Scientist: The target is a TPR domain protein from Methanosarcina sp. Kolksee, a putative component of the TonB system: MGRYEEAIIAYDKAIETGPKYIHAWNNKGIALYCLGRYEEAIITYKKALEINPKYVPAWNRKGNAFNDLGRYEEALQAYEKALEIDPKYVYAWHNKGIALENLGRHEEASACYKRAEELKNK

The starting nanobody, numbered sequentially along its chain, is: QVQLQESGGGLVQAGGSLRLSCAASGSTFPIFRMGWYRQAPGKQRELVAHSTSDGIINYADSVKGRFTISRDNAKNTVYLQMNSLKPEDTAVYYCNAQDKNGGDNFLFYWGQGTQVTVSS

Folding the sequences together gives this model.
Amino acid sequence: MGRYEEAIIAYDKAIETGPKYIHAWNNKGIALYCLGRYEEAIITYKKALEINPKYVPAWNRKGNAFNDLGRYEEALQAYEKALEIDPKYVYAWHNKGIALENLGRHEEASACYKRAEELKNK
Amino acid sequence: QVQLQESGGGLVQAGGSLRLSCAASGSTFPIFRMGWYRQAPGKQRELVAHSTSDGIINYADSVKGRFTISRDNAKNTVYLQMNSLKPEDTAVYYCNAQDKNGGDNFLFYWGQGTQVTVSS
Repeated sequence: MGRYEEAIIAYDKAIETGPKYIHAWNNKGIALYCLGRYEEAIITYKKALEINPKYVPAWNRKGNAFNDLGRYEEALQAYEKALEIDPKYVYAWHNKGIALENLGRHEEASACYKRAEELKNK
Repeated sequence: QVQLQESGGGLVQAGGSLRLSCAASGSTFPIFRMGWYRQAPGKQRELVAHSTSDGIINYADSVKGRFTISRDNAKNTVYLQMNSLKPEDTAVYYCNAQDKNGGDNFLFYWGQGTQVTVSS
């Protein structure tokens, strides 16, 4: 049994004890994502977002899972929600650029990359 | 910062083989995930294959059994052996790397792309 599968078991136990512990849901989503189980990761991030709809990291990570599934419009929507909540979340700017690039929206992607670079230098 | 350098693309007859390679610089540790995406004219970029530093491998269904991804963690280099190539495999192939950036906040990096053209 690999490190990510063991982590999922541990997070499931934590969720069983405390079903509204957002970090357990979010971290389970990360482990699923690292295993390439993207749809399950999305479901798990949605649970974290039911607990706190303004939890920026889960919005960004849900976007990443959509992006890896080739569901680029849904990825874009998730990154935009992260940026609506926190316009300085550098990871979401960079990753929005990636989604836009995959959709063929190159000038918009370039603007997102530039914004991410500006935020990293501050 | 991670920088990606691709090589190995070209023109090949249907049924032929090509081997792509991509070397990452700017990290002294194995990059979490490296792999390949492709984009055919008029289509969206799609996953071909990726491999994590601890050996988790995923392939697109369209390439299973024909393509093999491998990596050299010491060199931060990923390879794509493409056998039994079809005209449908014609695309720009992009190296992709995903770095954890000191945690679980993944950043994606892209190479410049290498053209693979499979003639019938």

All structures and binding outcomes here are computed rather than measured.

The first step changes the binder's F to L at position 32 and T to I at position 52. What happens?

Colleague: Predicted binding is reduced. F32 in CDR1 rests against target C34, which T52 in CDR2 only grazes. The variant has no reliable pose, so the contacts cannot explain the loss. The starting design remains the reference.

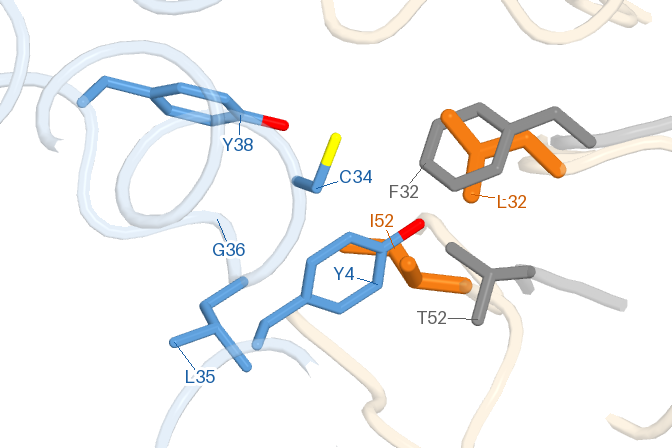
F to L at position 32 and T to I at position 52 (old side chains gray, new orange), with target C34, L35 and Y38 in blue. The close-ups each come from a single predicted structure, whose polar contacts are dashed; the text goes by what most predictions agree on, which may be fewer bonds.

Scientist: What about Q to L at position 98 with G to S at position 102, both in CDR3?

Colleague: Predicted binding is greatly improved, and both changes enter the reference. Q98 hydrogen-bonds to target Y33 and lies against it; leucine keeps only the packing. Position 102 has no lasting contact either way. A nonpolar neighbour may suit the tyrosine ring, though this step cannot separate the two changes.

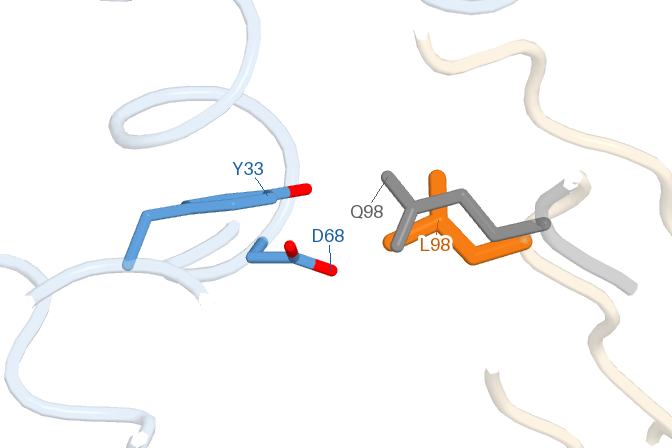
Q to L at position 98, beside target Y33 and D68.

Scientist: And L to G at position 107?

Colleague: That leaves predicted binding sharply reduced, so leucine stays. This CDR3 side chain sits against target Y91 and H94, and the glycine variant cannot be placed with confidence. Glycine presumably removes that packing and may also loosen the loop.

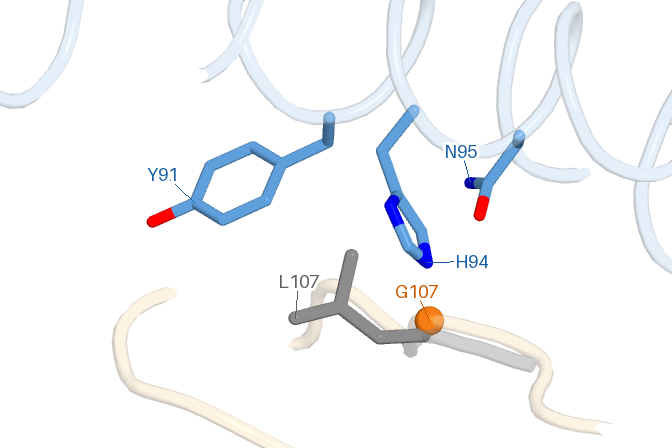
L to G at position 107, with target Y91, H94 and N95.

Scientist: How do I to R at position 56 and N to G at position 105 fare?

Colleague: Predicted binding is reduced, and neither is kept. In CDR2, position 56 trades contact with target Y4 for L35. In CDR3, N105 hydrogen-bonds to target Y89 and leans on Y91, whereas glycine merely brushes R61. Binder D104 also leaves target I30. Contacts gained elsewhere apparently do not compensate.

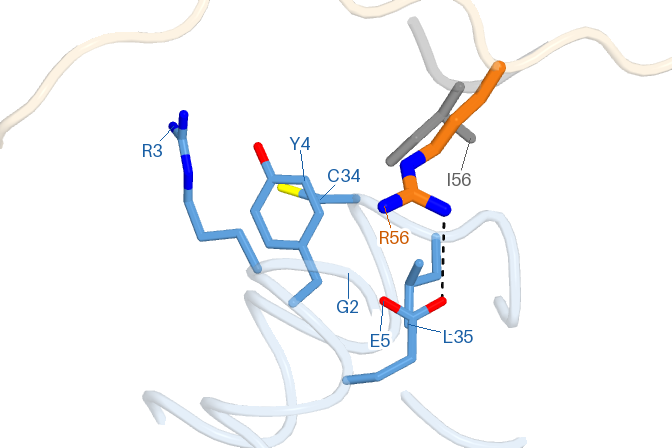
I to R at position 56, near target R3, Y4 and L35.

Scientist: What follows from D to E at position 54 with N to V at position 58?

Colleague: Predicted binding is essentially unchanged, so the reference stands. Both sit in CDR2. Either acid at 54 forms a salt bridge with target R3, suggesting room for the extra length. N58 skims target L35, and valine only skims L35 and G36.

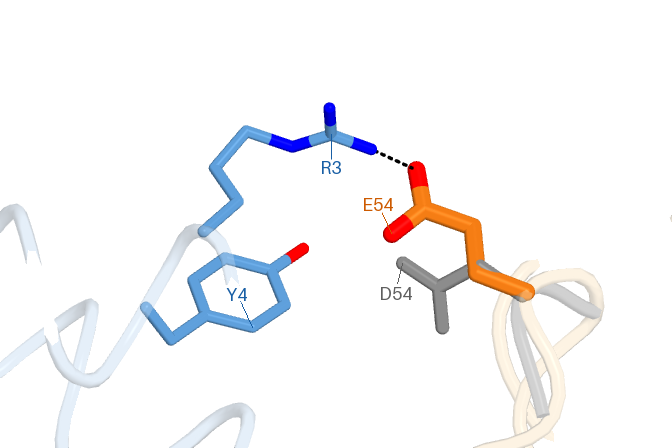
D to E at position 54, with target R3 and Y4.

Scientist: And N to D at position 101, in CDR3?

Colleague: Here predicted binding is improved, and D101 joins the reference. Both residues hydrogen-bond to target Y91, so the contacts alone don't explain it. A charged carboxylate may accept that bond more strongly than an amide.

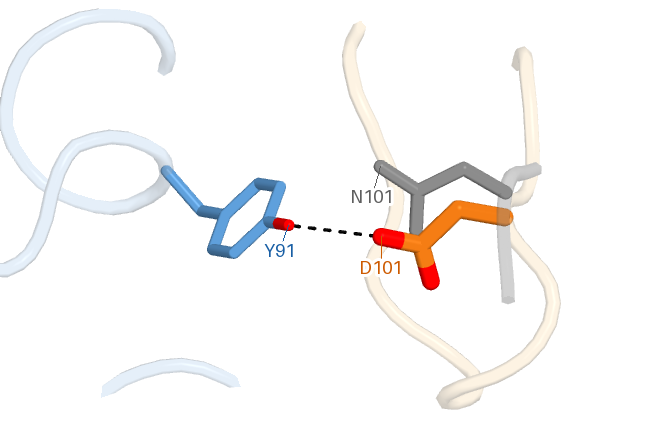
N to D at position 101, beside target Y91.

Scientist: In CDR1, what about F to I at position 32 with R to Y at position 33?

Colleague: Predicted binding is greatly reduced, and both are dropped. In the reference, F32 touches target C34, while R33 hydrogen-bonds to target Y38 and forms a salt bridge with D68. No dependable pose emerges for the variant. Tyrosine cannot supply arginine's charge, a plausible cause, but replacing F32 may matter too.

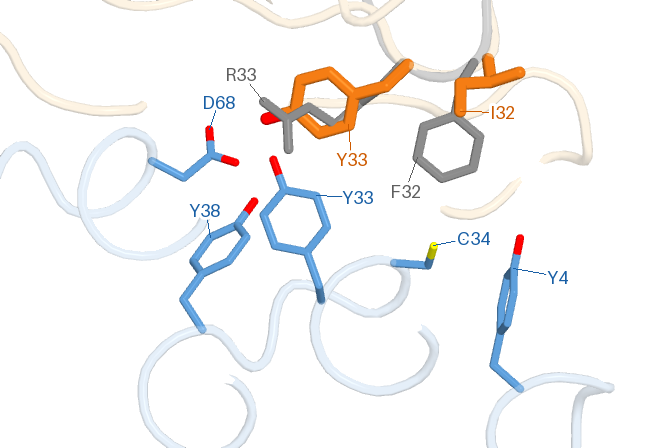
F to I at position 32 and R to Y at position 33, laid onto the earlier pose near target C34, Y38 and D68.

Scientist: What does F to N at position 108 do?

Colleague: With that change, predicted binding is reduced. F108 in CDR3 nestles among target N64, N67, D68, N95 and I98, with backbone hydrogen bonds to H94 and N95. Asparagine retains only the I98 contact and H94 bond, probably being too small to span these helices. The reference keeps phenylalanine.

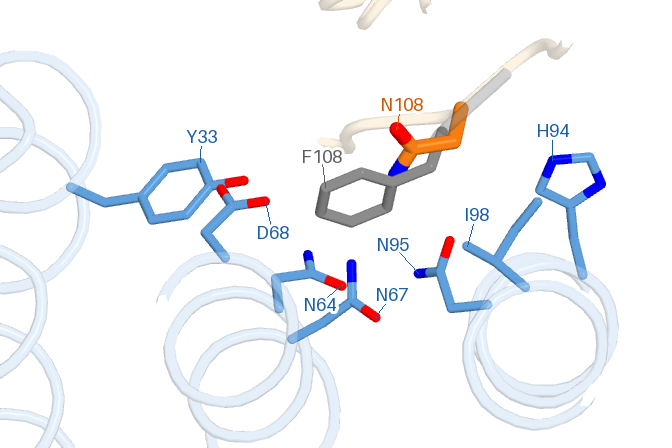
F to N at position 108, among target N64, N67, D68, N95 and I98.

Scientist: Suppose the step is L to Q at position 98, leaving S102 in place?

Colleague: Predicted binding is strongly reduced, so L98 stays. Glutamine hydrogen-bonds to target Y33 in place of leucine's packing. The pose shifts, and binder F108 loses its contact with target N67 and its backbone bond to N95. This isolates position 98 and suggests that nonpolar packing there is worth more than a hydrogen bond.

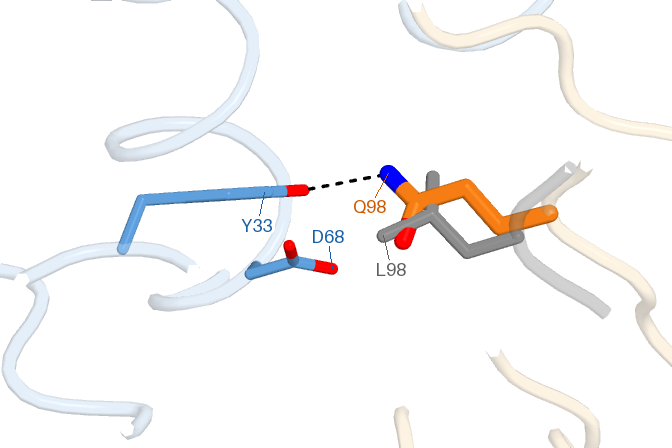
L to Q at position 98, with target Y33 and D68.

Scientist: How about F to Y at position 29 with D to T at position 99?

Colleague: The pair gives improved predicted binding and is carried into the reference. Neither position, in CDR1 and CDR3 respectively, holds a steady target contact before or after. Elsewhere, binder D54 gains a hydrogen bond to target Y4, and binder I56 reaches target L35. The effect may be indirect, through loop shape, and cannot be assigned to either change.

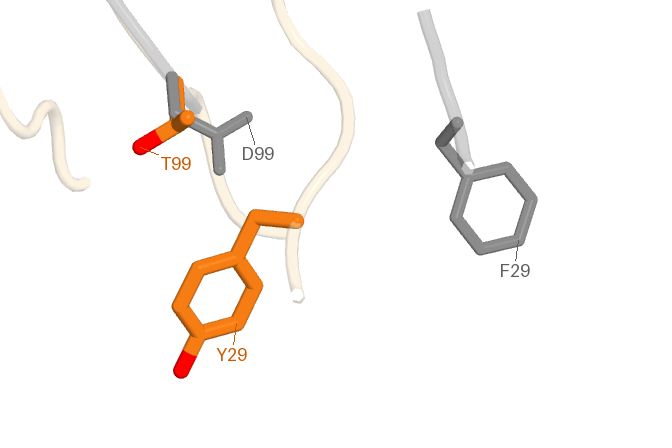
F to Y at position 29 and D to T at position 99, with the old binder laid onto the new pose.

Scientist: And F to Y at position 32 with F to T at position 108?

Colleague: Predicted binding is reduced, and the reference holds. Y32 still meets target C34 and adds hydrogen bonds to its backbone and to Y4. T108 keeps the backbone bonds but packs only against target I98, and binder Y37 loses its bond to target D68. The missing ring at 108 may outweigh the polar gains.

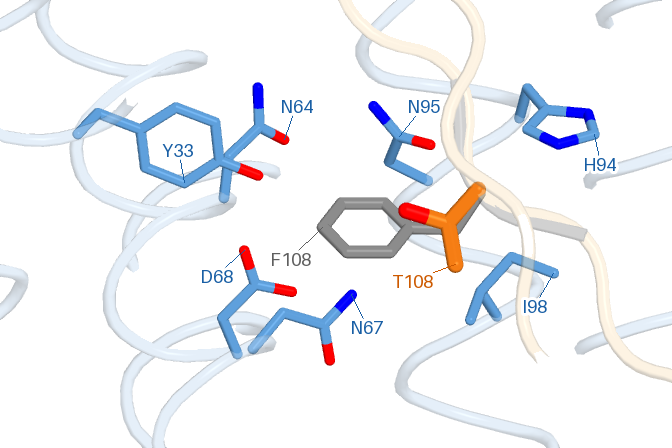
F to T at position 108, among target N64, D68, H94, N95 and I98.

Scientist: What comes of D to W at position 54 with L to I at position 107?

Colleague: Together they leave predicted binding reduced, so neither stays. Tryptophan lies against target Y4 but gives up the hydrogen bond to it and the salt bridge with R3. Isoleucine still contacts target Y91 and H94, while neighbouring binder F108 loses its N67 contact and N95 backbone bond. Despite some new contacts elsewhere, the lost charge or the altered branching could be costly.

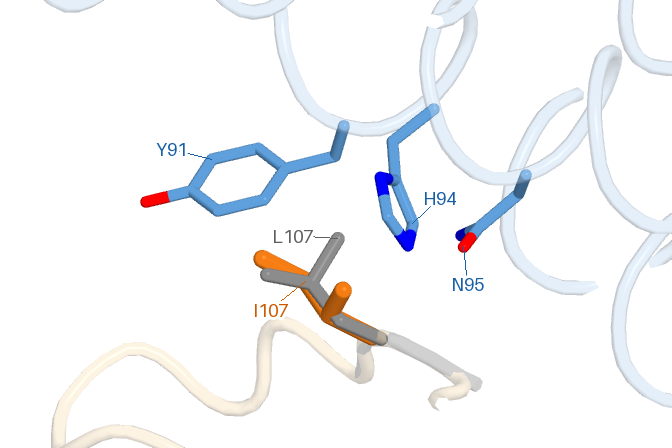
L to I at position 107, beside target Y91, H94 and N95.

Scientist: What does F to N at position 108 do now that the reference carries Y29 and T99?

Colleague: Again predicted binding is reduced, and F108 stays. Asparagine holds only target I98 and the backbone bond to H94. This time binder Y37, H50 and D54 also lose hydrogen bonds to target D68, Y38 and Y4 respectively, hinting that the ring helps seat the wider interface.

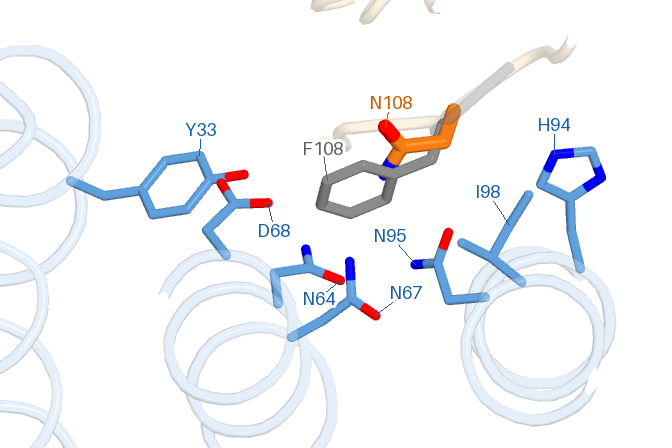
F to N at position 108, with target D68, H94, N95 and I98.

Scientist: And I to T at position 56 with L to R at position 107?

Colleague: Predicted binding is reduced, so both are discarded. I56 rests on target Y4 and L35, whereas the smaller threonine makes no stable contact, and binder D54 loses its links to target R3 and Y4. Arginine preserves the packing against target Y91 and H94 but brings positive charge near K120. Lost contacts and repulsion could each contribute.

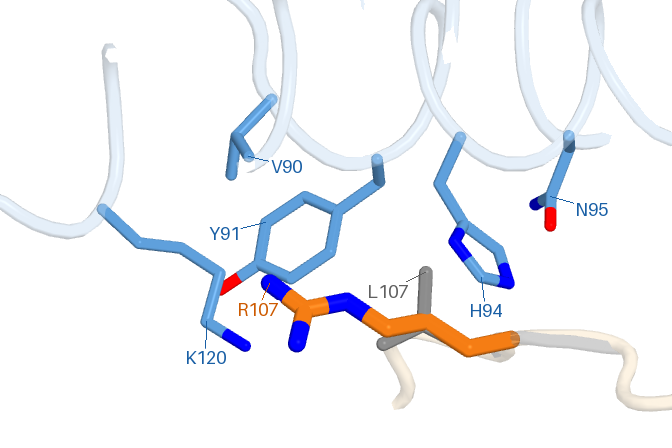
L to R at position 107, near target Y91, H94 and K120.

Scientist: What about L to K at position 98 with S to G at position 102?

Colleague: Predicted binding is greatly reduced, and the reference is retained. Lysine lies against target Y33, hydrogen-bonds to it and forms a salt bridge with D68. Position 102 still lacks a steady contact, and binder D54 loses its bond to target Y4. As with glutamine, the new polar interactions may not repay the cost of leaving water, although glycine could also contribute.

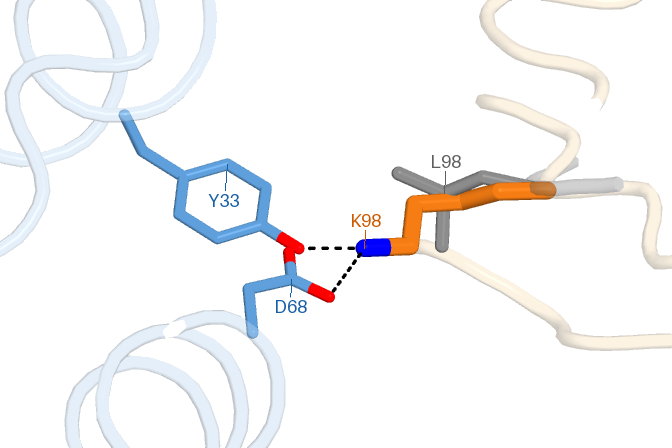
L to K at position 98, beside target Y33 and D68.

Scientist: Which design is best overall?

Colleague: The one carrying Y29, L98, T99, D101 and S102. Its predicted binding is greatly improved over the start, and its interface is modelled with confidence: QVQLQESGGGLVQAGGSLRLSCAASGSTYPIFRMGWYRQAPGKQRELVAHSTSDGIINYADSVKGRFTISRDNAKNTVYLQMNSLKPEDTAVYYCNALTKDSGDNFLFYWGQGTQVTVSS

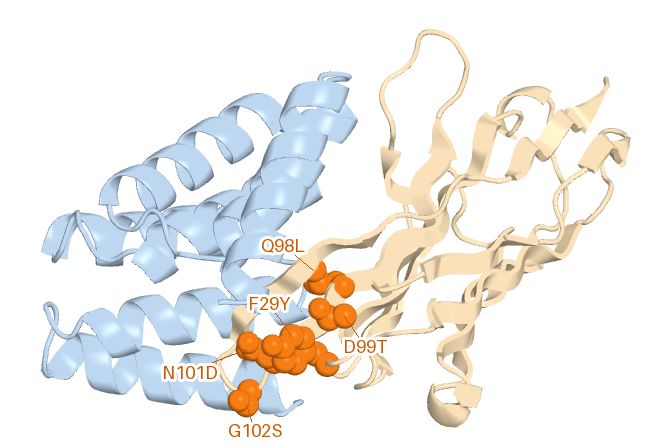
The final complex, with the target pale blue, the binder pale orange and side chains that differ from the start as orange spheres.

Scientist: So what does this target want from a binder?

Colleague: The predictions favor hydrophobic CDR3 side chains against its helices: leucine at 98 on target Y33, leucine at 107 on Y91 and H94, and phenylalanine at 108 between the helices bearing D68 and I98. They also prefer aspartate to asparagine at 101, facing target Y91. Single changes support each of these.

Paired changes give weaker support for keeping F32 on target C34, a positive residue at 33 facing D68, an acid at 54 facing R3, a hydrophobic residue at 56 on Y4 and L35, and N105 bonded to Y89. Binder Y29 and T99 are favored as a pair.

The predictions argue against polar or charged residues at 98 and small ones at 107 or 108, and possibly against positive charge near target K120. An added hydrogen bond or salt bridge need not make up for a well-fitted nonpolar side chain.